Substitutions in an antibody Fv against a BrnT family toxin

The target is a bacterial BrnT family toxin: MKIEFDSNKSEKNSQERGLPFDNVKAFDWQTAVIIPDVRFDYPEPRLTATGFIDERLYVICFTLIAQGISVISFRKANKREVKKYEQQKSFSR

The starting VH and VL, each numbered sequentially: VH: EVQLVQSGAEVKKPGSSVKVSCKASGGIFFDGYYSWVRQAPGQGLEWMGGIIPVFDITNYAQKFQGRVTITADESTSTAYMELSSLRSEDTAVYYCARGPLDPRDKGPSWGQGTLVTVSS VL: NFMLTQPHSVSESPGKTVTISCTRSSGFDDGDSVYWYQQRPGSAPTTVIYRNDDRASGVPDRFSGSIDSSSNSASLTISGLKTEDEADYYCQSEQAYFKYVVFGGGTKLTVL

A model of the two together, with the target as the first chain:
Amino acid sequence: MKIEFDSNKSEKNSQERGLPFDNVKAFDWQTAVIIPDVRFDYPEPRLTATGFIDERLYVICFTLIAQGISVISFRKANKREVKKYEQQKSFSR
Amino acid sequence: EVQLVQSGAEVKKPGSSVKVSCKASGGIFFDGYYSWVRQAPGQGLEWMGGIIPVFDITNYAQKFQGRVTITADESTSTAYMELSSLRSEDTAVYYCARGPLDPRDKGPSWGQGTLVTVSS
Amino acid sequence: NFMLTQPHSVSESPGKTVTISCTRSSGFDDGDSVYWYQQRPGSAPTTVIYRNDDRASGVPDRFSGSIDSSSNSASLTISGLKTEDEADYYCQSEQAYFKYVVFGGGTKLTVL
């Protein structure tokens, strides 16, 4: 899967959150929860994925590109998002 | 606008496996979500699982976990469903359906169905 | 896992309005959508409604979909019923963008 991003946004995110966008390469898509963002009429469709890198949950906001994604934002999941993920994981049984 | 053409009907013996193909045309294969849904005679629609090729994600219904394998071949724009350890209860029409990953696009397209008959 | 419950059958006269319900055993989450499919005898299903209330291409505007979050339900409404509307109708709901998909049991619509 191709992963693209704005290098300035990635550097800012690295400085502010310790999360360069390259770390998205380690994201576990198989167990991720993906939700489309239809709240606004964006120029391109936006999706969010909540999933693990190692043992911690993260949230990636991204758009689809040919054979991959373009990362918009990347952060740790908050407590509400962790709880929601756990409920949805419970349903997948 | 995406068209889905499935492989032809099959007659199988109990204990064997079947692999049904679903070829997509008229769109981009890689950016779709592909479901496999079956329908036994006189029964309703039953989701078996699906694949999202761009993410290499496969999801299976619990009932079929361990017996079904869903794959995609990007080079031929074809999704596959293989069901193993066949029983007479697996006699059904097997459908593929494709929805776009972009939620603002049109809804799912359906294949024509593939009849699989399991008899001794 | 959740379940979707539909009435087994509904019937109504030509020109009238029918509503087919689809109740989900658990509440809808963000990004969960309801789809409606029509299946005539001997044919593959076709999409009527996607993303709760959007009509598929070529579907007449007398078909409409809705969601009621307070009752965990969706509805397909067909006004101005025609004999050609006689078919089986299935609702489908998903969780987590097709990670988990369930179909309702189907509703046989008879137009008398």

None of these binders has been made or assayed, so every structure and outcome is a prediction.

Would a variant with VH aspartate 102 to glutamate and VL arginine 51 to asparagine bind more weakly than the starting design, or more strongly? More weakly, by prediction, so the start remains the running best. VH Glu102 keeps the contact with target Pro45 and adds Leu64, while VL position 51 has no stable contact either way. Elsewhere, VH Phe55 trades target Ile69 for Leu64, and VL Asn1 loses a hydrogen bond. These small shifts do not clearly explain the decline.

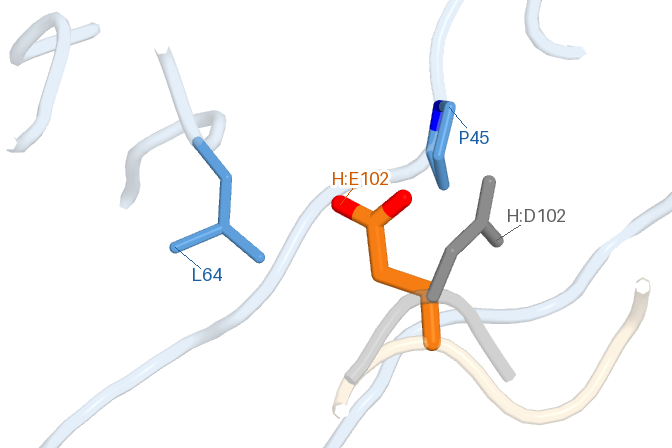
VH aspartate 102 (old side chain, gray) to glutamate (new, orange), with target Pro45 and Leu64 in blue. In every panel, a dashed line is a polar contact in that particular model; the text follows the consensus of the predictions, so the two can differ.

Do VH phenylalanine 30 to leucine, VH arginine 104 to valine and VL aspartate 30 to tryptophan compromise recognition of the target? Yes, predicted recognition suffers. The variant cannot be placed reliably, so its contacts are unknown. Previously, VH Phe30 lay against target Gln67, while VH Arg104 and VL Asp30 formed salt bridges with target Asp41 and Lys84, respectively. Uncharged replacements cannot form those bridges, but any of the three substitutions could be responsible.

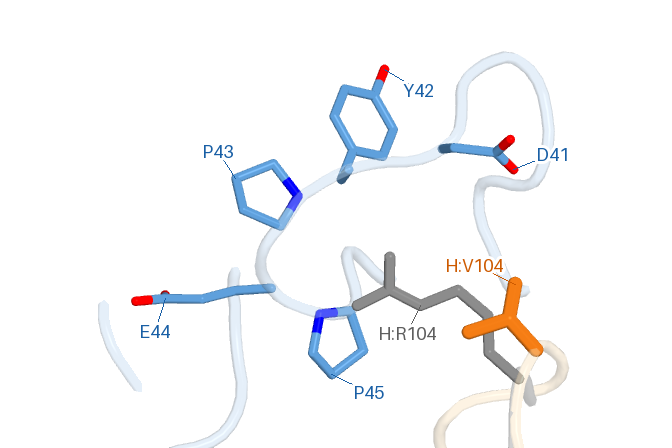
VH arginine 104 to valine, with target Asp41, Tyr42 and Pro45.

Is binding lower or higher after VH aspartate 31 to histidine and VL aspartate 30 to glutamate? Higher, as modelled, and this variant becomes the running best. VH Asp31 had no lasting contact, whereas histidine rests against target Leu64 and hydrogen-bonds to the Ile65 backbone. VL Glu30 preserves the salt bridge to target Lys84. A polar ring plausibly suits the hydrophobic Leu64 edge better than a carboxylate, though this step does not separate the substitutions.

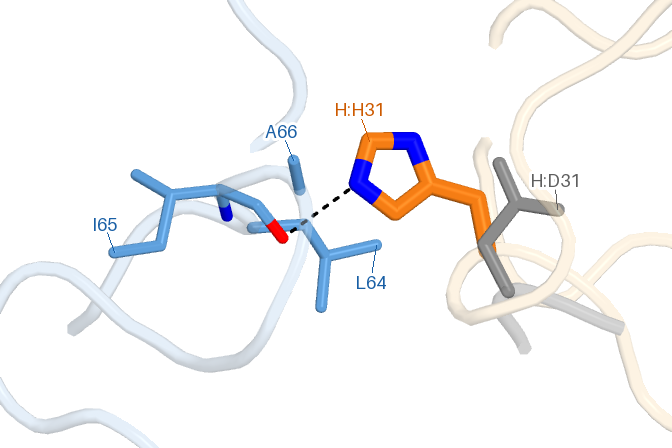
VH aspartate 31 to histidine, with target Leu64, Ile65 and Ala66.

Do VH valine 54 to isoleucine, VH aspartate 102 to threonine and VL serine 26 to threonine cost anything in binding? No, predicted binding holds, and the running best stands. VH Ile54 keeps target Gly68 but loses Met1, and VL Thr26 leaves target Phe91. VH Thr102 reaches target Leu64 as well as Pro45, perhaps offsetting those losses.

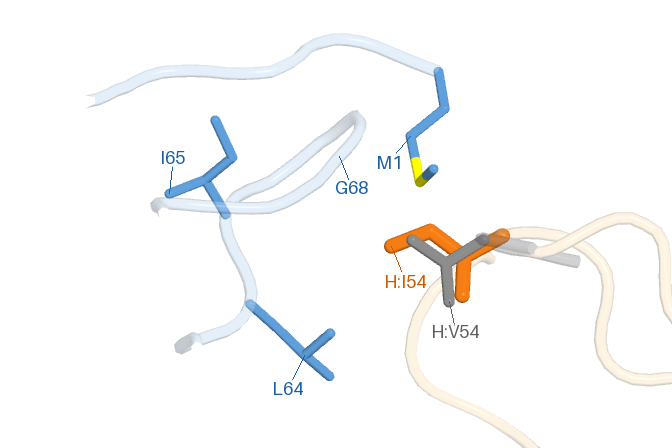
VH valine 54 to isoleucine, with target Met1 and Gly68.

What verdict would you give VH aspartate 105 to proline, VL serine 33 to tyrosine and VL glutamine 95 to aspartate? Neutral; computed binding is flat, and none is kept. The first two positions make no consistent contact before or after. VL Gln95 sat against target Phe91, which aspartate only grazes, while VH Arg104 regains its salt bridge to target Asp41.

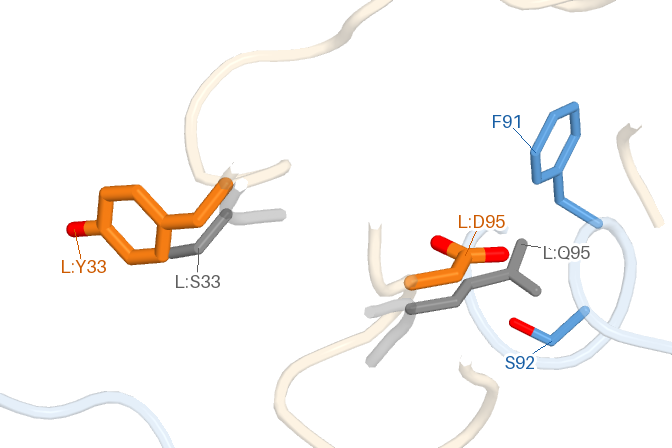
VL glutamine 95 to aspartate and serine 33 to tyrosine, with target Phe91 and Ser92.

Does a variant with VH isoleucine 28 to valine, VH aspartate 102 to asparagine and VL tyrosine 97 to leucine gain or lose affinity? Neither; predicted affinity is conserved, and the running best is unchanged. Both VH positions keep their contacts. VL Leu97 gives up target Pro36 but stays against Ile34 and adds a hydrogen bond between their backbones, suggesting that an aliphatic side chain can replace the ring here.

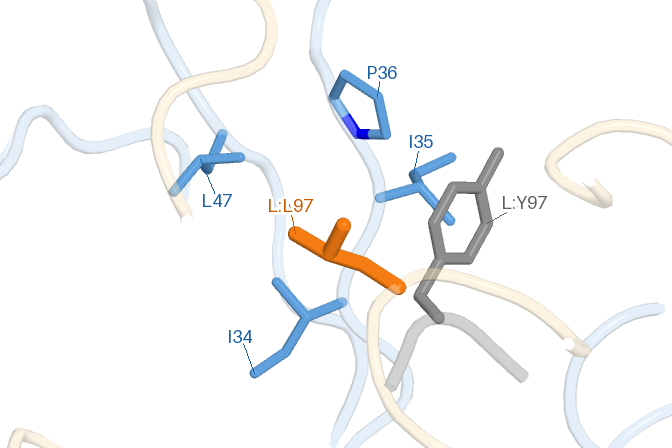
VL tyrosine 97 to leucine, with target Ile34, Pro36 and Leu47.

Would VH phenylalanine 30 to tryptophan with VL aspartate 29 to glycine make binding weaker or stronger? Probably neither; the predictions are roughly equal, and the pair is set aside. The larger ring meets the same target residue, Gln67, and VL position 29 stays unengaged. VL Glu30 picks up target Ile35, while VH Phe55 loses target Met1 and Ile69.

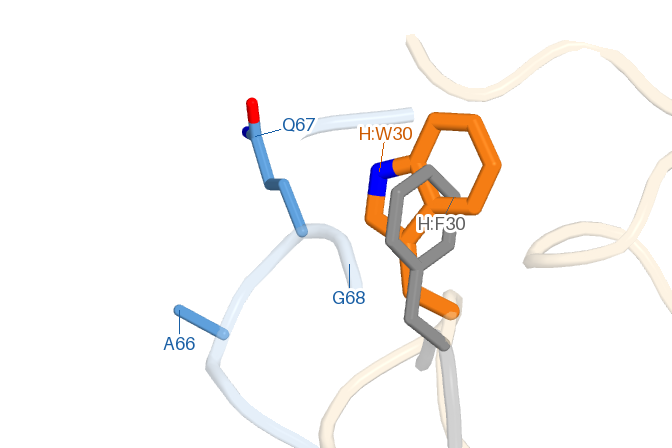
VH phenylalanine 30 to tryptophan, with target Ala66, Gln67 and Gly68.

Do VH aspartate 102 to leucine and VH arginine 104 to glycine compromise recognition? No, modelled recognition is about the same, and the running best stays. VH Leu102 extends from target Pro45 onto Leu47 and Leu64, while glycine forfeits the arginine's contact with Pro45. The effects may cancel, or both may be small.

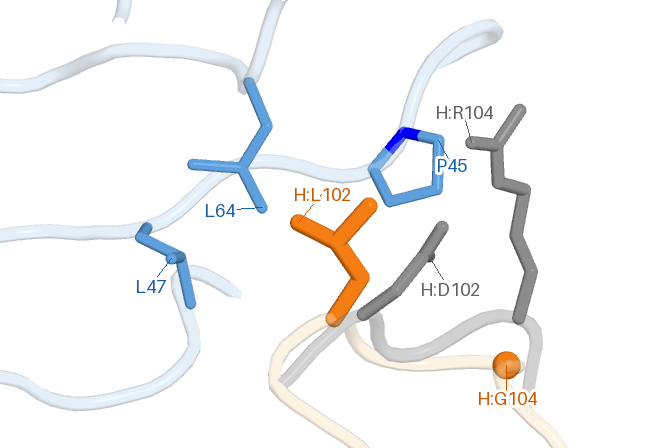
VH aspartate 102 to leucine and arginine 104 to glycine, with target Pro45, Leu47 and Leu64.

Is binding lower or higher after VL aspartate 29 to methionine and VL glutamine 95 to leucine? It is predicted to be essentially the same, so neither is adopted. VL Met29, like the aspartate, finds no stable partner. VL Leu95 keeps target Phe91 and adds Ser92, and VL Lys99 hydrogen-bonds to the backbone of target Gln30, without evident benefit.

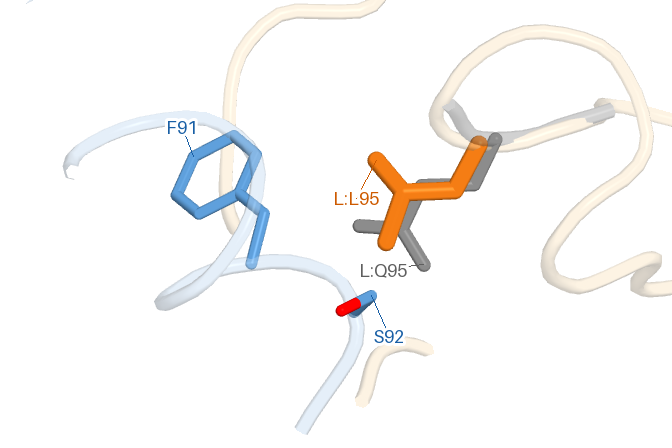
VL glutamine 95 to leucine, with target Phe91 and Ser92.

Do VH phenylalanine 30 to leucine and VH valine 54 to phenylalanine cost anything? Yes, predicted binding drops, and both are discarded. VH Leu30 loses target Gln67. VH Phe54 adds target Leu64 and Ile69 to Met1 and Gly68, but VH Phe55 loses Ile69, and VH Thr58 loses its hydrogen bond to target Gln30. The new ring may crowd its neighbour. However, both variants carrying VH Leu30 fare worse, so the missing ring there is also suspect.

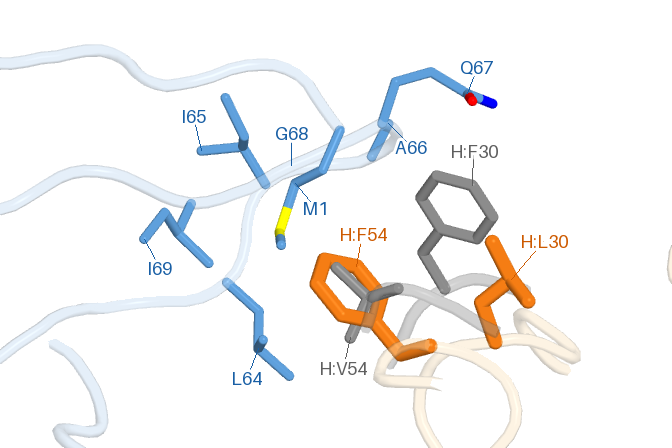
VH valine 54 to phenylalanine and phenylalanine 30 to leucine, with target Met1, Leu64, Gln67 and Ile69.

How would you judge VH phenylalanine 55 to arginine, VH leucine 101 to tyrosine and VL glutamate 30 to glycine? Very unfavourable; computed binding falls sharply, and the running best stands. No dependable model of the complex emerges. VH Phe55 sat among target Met1, Trp29, Ile34, Phe62 and Ile69, a hydrophobic cluster unlikely to welcome a charge. Altering the contact of VH Leu101 with target Leu64, or removing the VL salt bridge to target Lys84, may also contribute.

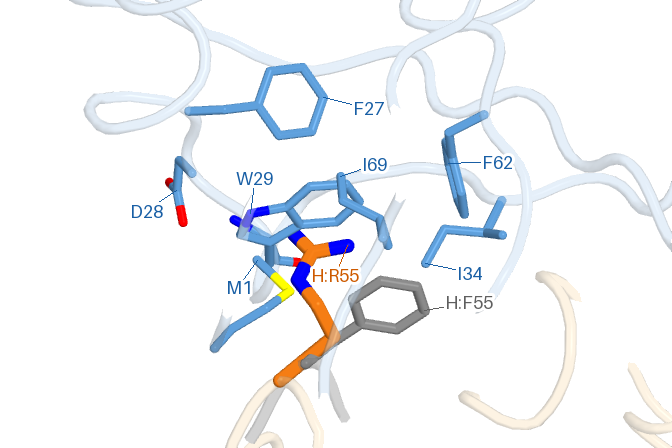
VH phenylalanine 55 to arginine, overlaid on the earlier design's pose, with target Met1, Trp29, Ile34, Phe62 and Ile69.

Is affinity gained or lost with VH isoleucine 57 to threonine and VL glutamate 30 to aspartate? Neither; expected affinity is conserved, and the pair is not retained. VH Thr57 still lies against target Trp29 and adds Gln30. VL Asp30 keeps the bridge to target Lys84, and its backbone bonds to Gln88. Either acid seems to serve, hinting that the earlier gain owes more to VH His31.

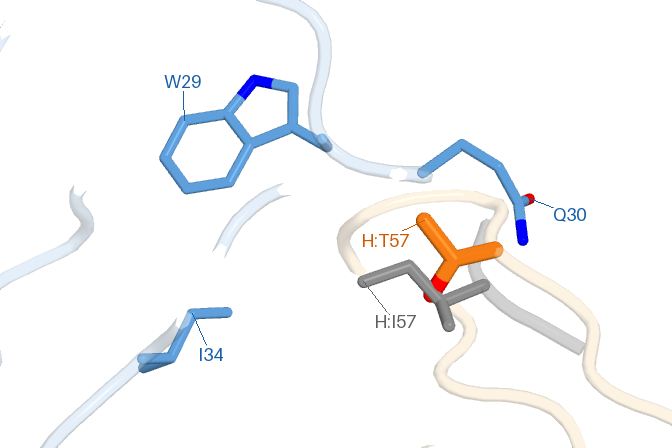
VH isoleucine 57 to threonine, with target Trp29, Gln30 and Ile34.

Would a variant with VH threonine 58 to isoleucine, VL glycine 31 to tyrosine and VL phenylalanine 98 to leucine bind more weakly or more strongly? More strongly, by prediction, and all three enter the running best. Where glycine had no stable contact, VL Tyr31 lies against target Ile35 and Lys84. VH Ile58 loses the backbone hydrogen bond to target Gln30, and VL position 98 remains unengaged. VL Asp29 now forms a salt bridge with target Lys84, and target Ile34 gains packing from VH Ile57 and a backbone hydrogen bond from VL Tyr97. A ring covering isoleucine and the nonpolar stem of lysine is a plausible cause, but it is not tested alone.

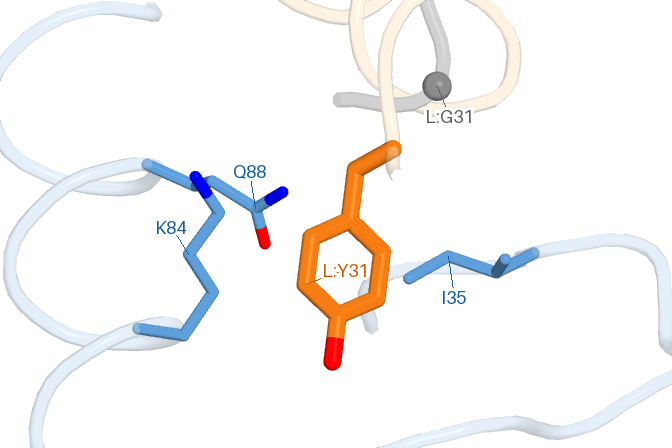
VL glycine 31 to tyrosine, with target Ile35, Lys84 and Gln88.

Do VH valine 54 to isoleucine, VL aspartate 29 to glycine and VL alanine 96 to valine compromise recognition? No, predicted recognition is essentially unaffected, and none is carried forward. VH Ile54 adds target Gly68, VL position 96 still only skims the surface, and the newly gained contacts with target Ile34 disappear. VL Gly29 loses the bridge to target Lys84, but VL Glu30 and Tyr31 bond to that lysine, possibly compensating.

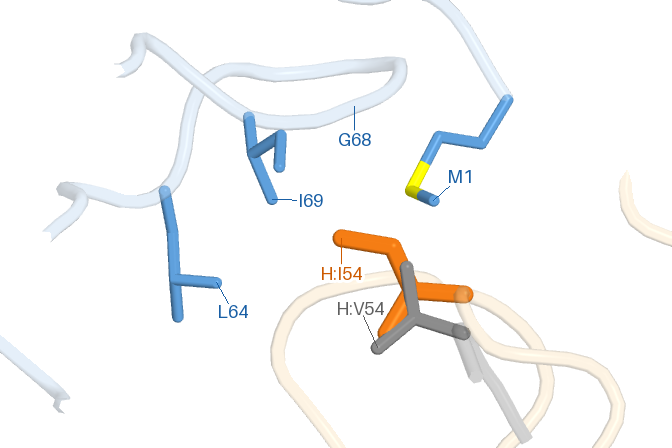
VH valine 54 to isoleucine, with target Met1, Leu64, Gly68 and Ile69.

Is binding lower or higher after VH isoleucine 28 to phenylalanine, VL tyrosine 97 to glutamate and VL lysine 99 to tyrosine? Much lower, as computed, so the variant is dropped. The binder shifts on the target. VL Tyr97 covered target Ile34, Pro36 and Leu47, whereas glutamate bonds to target Lys89 and Ser92. VL Tyr99 swaps glancing contacts for a hydrogen bond to the target Gln30 backbone, and VH Phe28 loses a faint touch on target Ala66. The new polar bonds apparently cannot make up for leaving the hydrophobic patch.

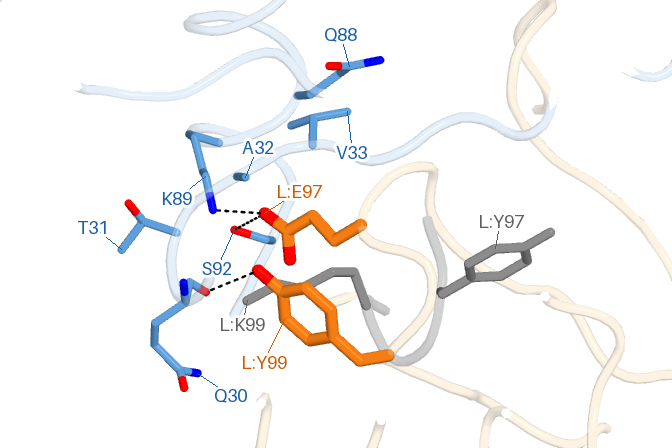
VL tyrosine 97 to glutamate and lysine 99 to tyrosine, the old binder overlaid on the new pose, with target Gln30, Lys89 and Ser92.

Do VH isoleucine 28 to threonine, VH phenylalanine 55 to tyrosine and VH arginine 104 to glycine cost anything? Yes, a great deal of predicted binding is lost, and the running best remains. VH Thr28 still just brushes target Ala66. VH Tyr55 exchanges target Ile69 for Leu64, VH Gly104 loses target Pro43, Glu44 and Pro45, and neighbouring packing loosens. That glycine was tolerated earlier, albeit alongside VH Leu102, so a hydroxyl in the hydrophobic cluster is a likely but unproven cause.

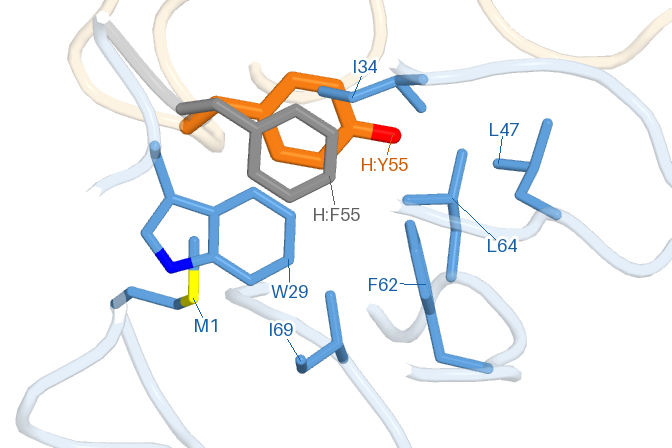
VH phenylalanine 55 to tyrosine, with target Trp29, Phe62, Leu64 and Ile69.

What verdict would you give VH phenylalanine 55 to lysine with VL lysine 99 to aspartate? Strongly unfavourable; predicted binding plunges, and neither is kept. The variant has no trustworthy placement. VL Lys99 only grazed target Ala32, Val33 and Ser92, so replacing the well-packed VH ring with a charge seems the likelier problem, though the VL charge reversal may matter too.

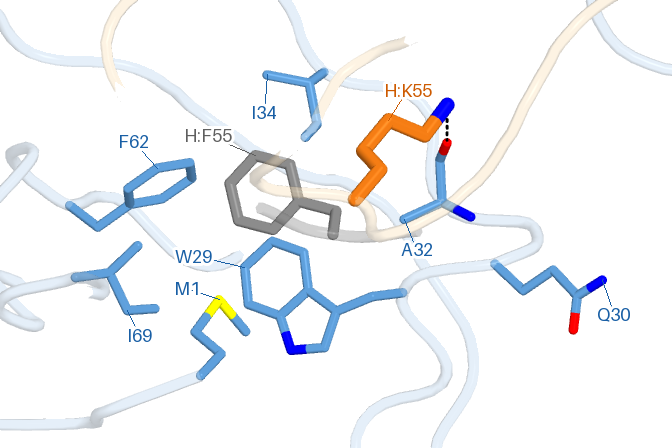
VH phenylalanine 55 to lysine, with target Met1, Trp29, Ile34, Phe62 and Ile69.

The best design overall carries VH His31 and Ile58 with VL Glu30, Tyr31 and Leu98, and is predicted to bind far better than the start: VH: EVQLVQSGAEVKKPGSSVKVSCKASGGIFFHGYYSWVRQAPGQGLEWMGGIIPVFDIINYAQKFQGRVTITADESTSTAYMELSSLRSEDTAVYYCARGPLDPRDKGPSWGQGTLVTVSS VL: NFMLTQPHSVSESPGKTVTISCTRSSGFDEYDSVYWYQQRPGSAPTTVIYRNDDRASGVPDRFSGSIDSSSNSASLTISGLKTEDEADYYCQSEQAYLKYVVFGGGTKLTVL

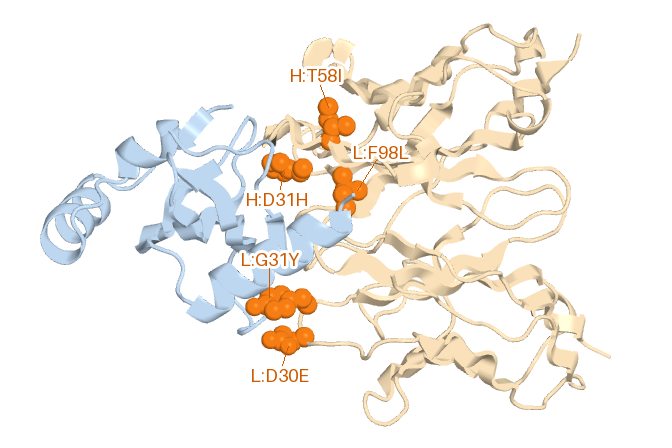
The final complex, with the target pale blue, the binder pale orange and side chains that differ from the start as orange spheres.

The predictions favour a binder that covers this target's hydrophobic surfaces. VH position 55 suits phenylalanine, set among target Met1, Trp29, Ile34, Phe62 and Ile69, and VL position 97 suits tyrosine or leucine against target Ile34. Both gains come with rings added at previously idle positions: VH His31 at target Leu64 and Ile65, and VL Tyr31 at target Ile35 and Lys84. An aromatic residue at VH 30, valine or isoleucine at VH 54, and an acid at VL 29 or 30 near target Lys84 also appear favoured.

Extra contacts at VH 102 or VL 95 bring no predicted gain in the combinations tried. The predictions argue most strongly against a charge or hydroxyl at VH 55 and an acid at VL 97, although each was examined only alongside other substitutions.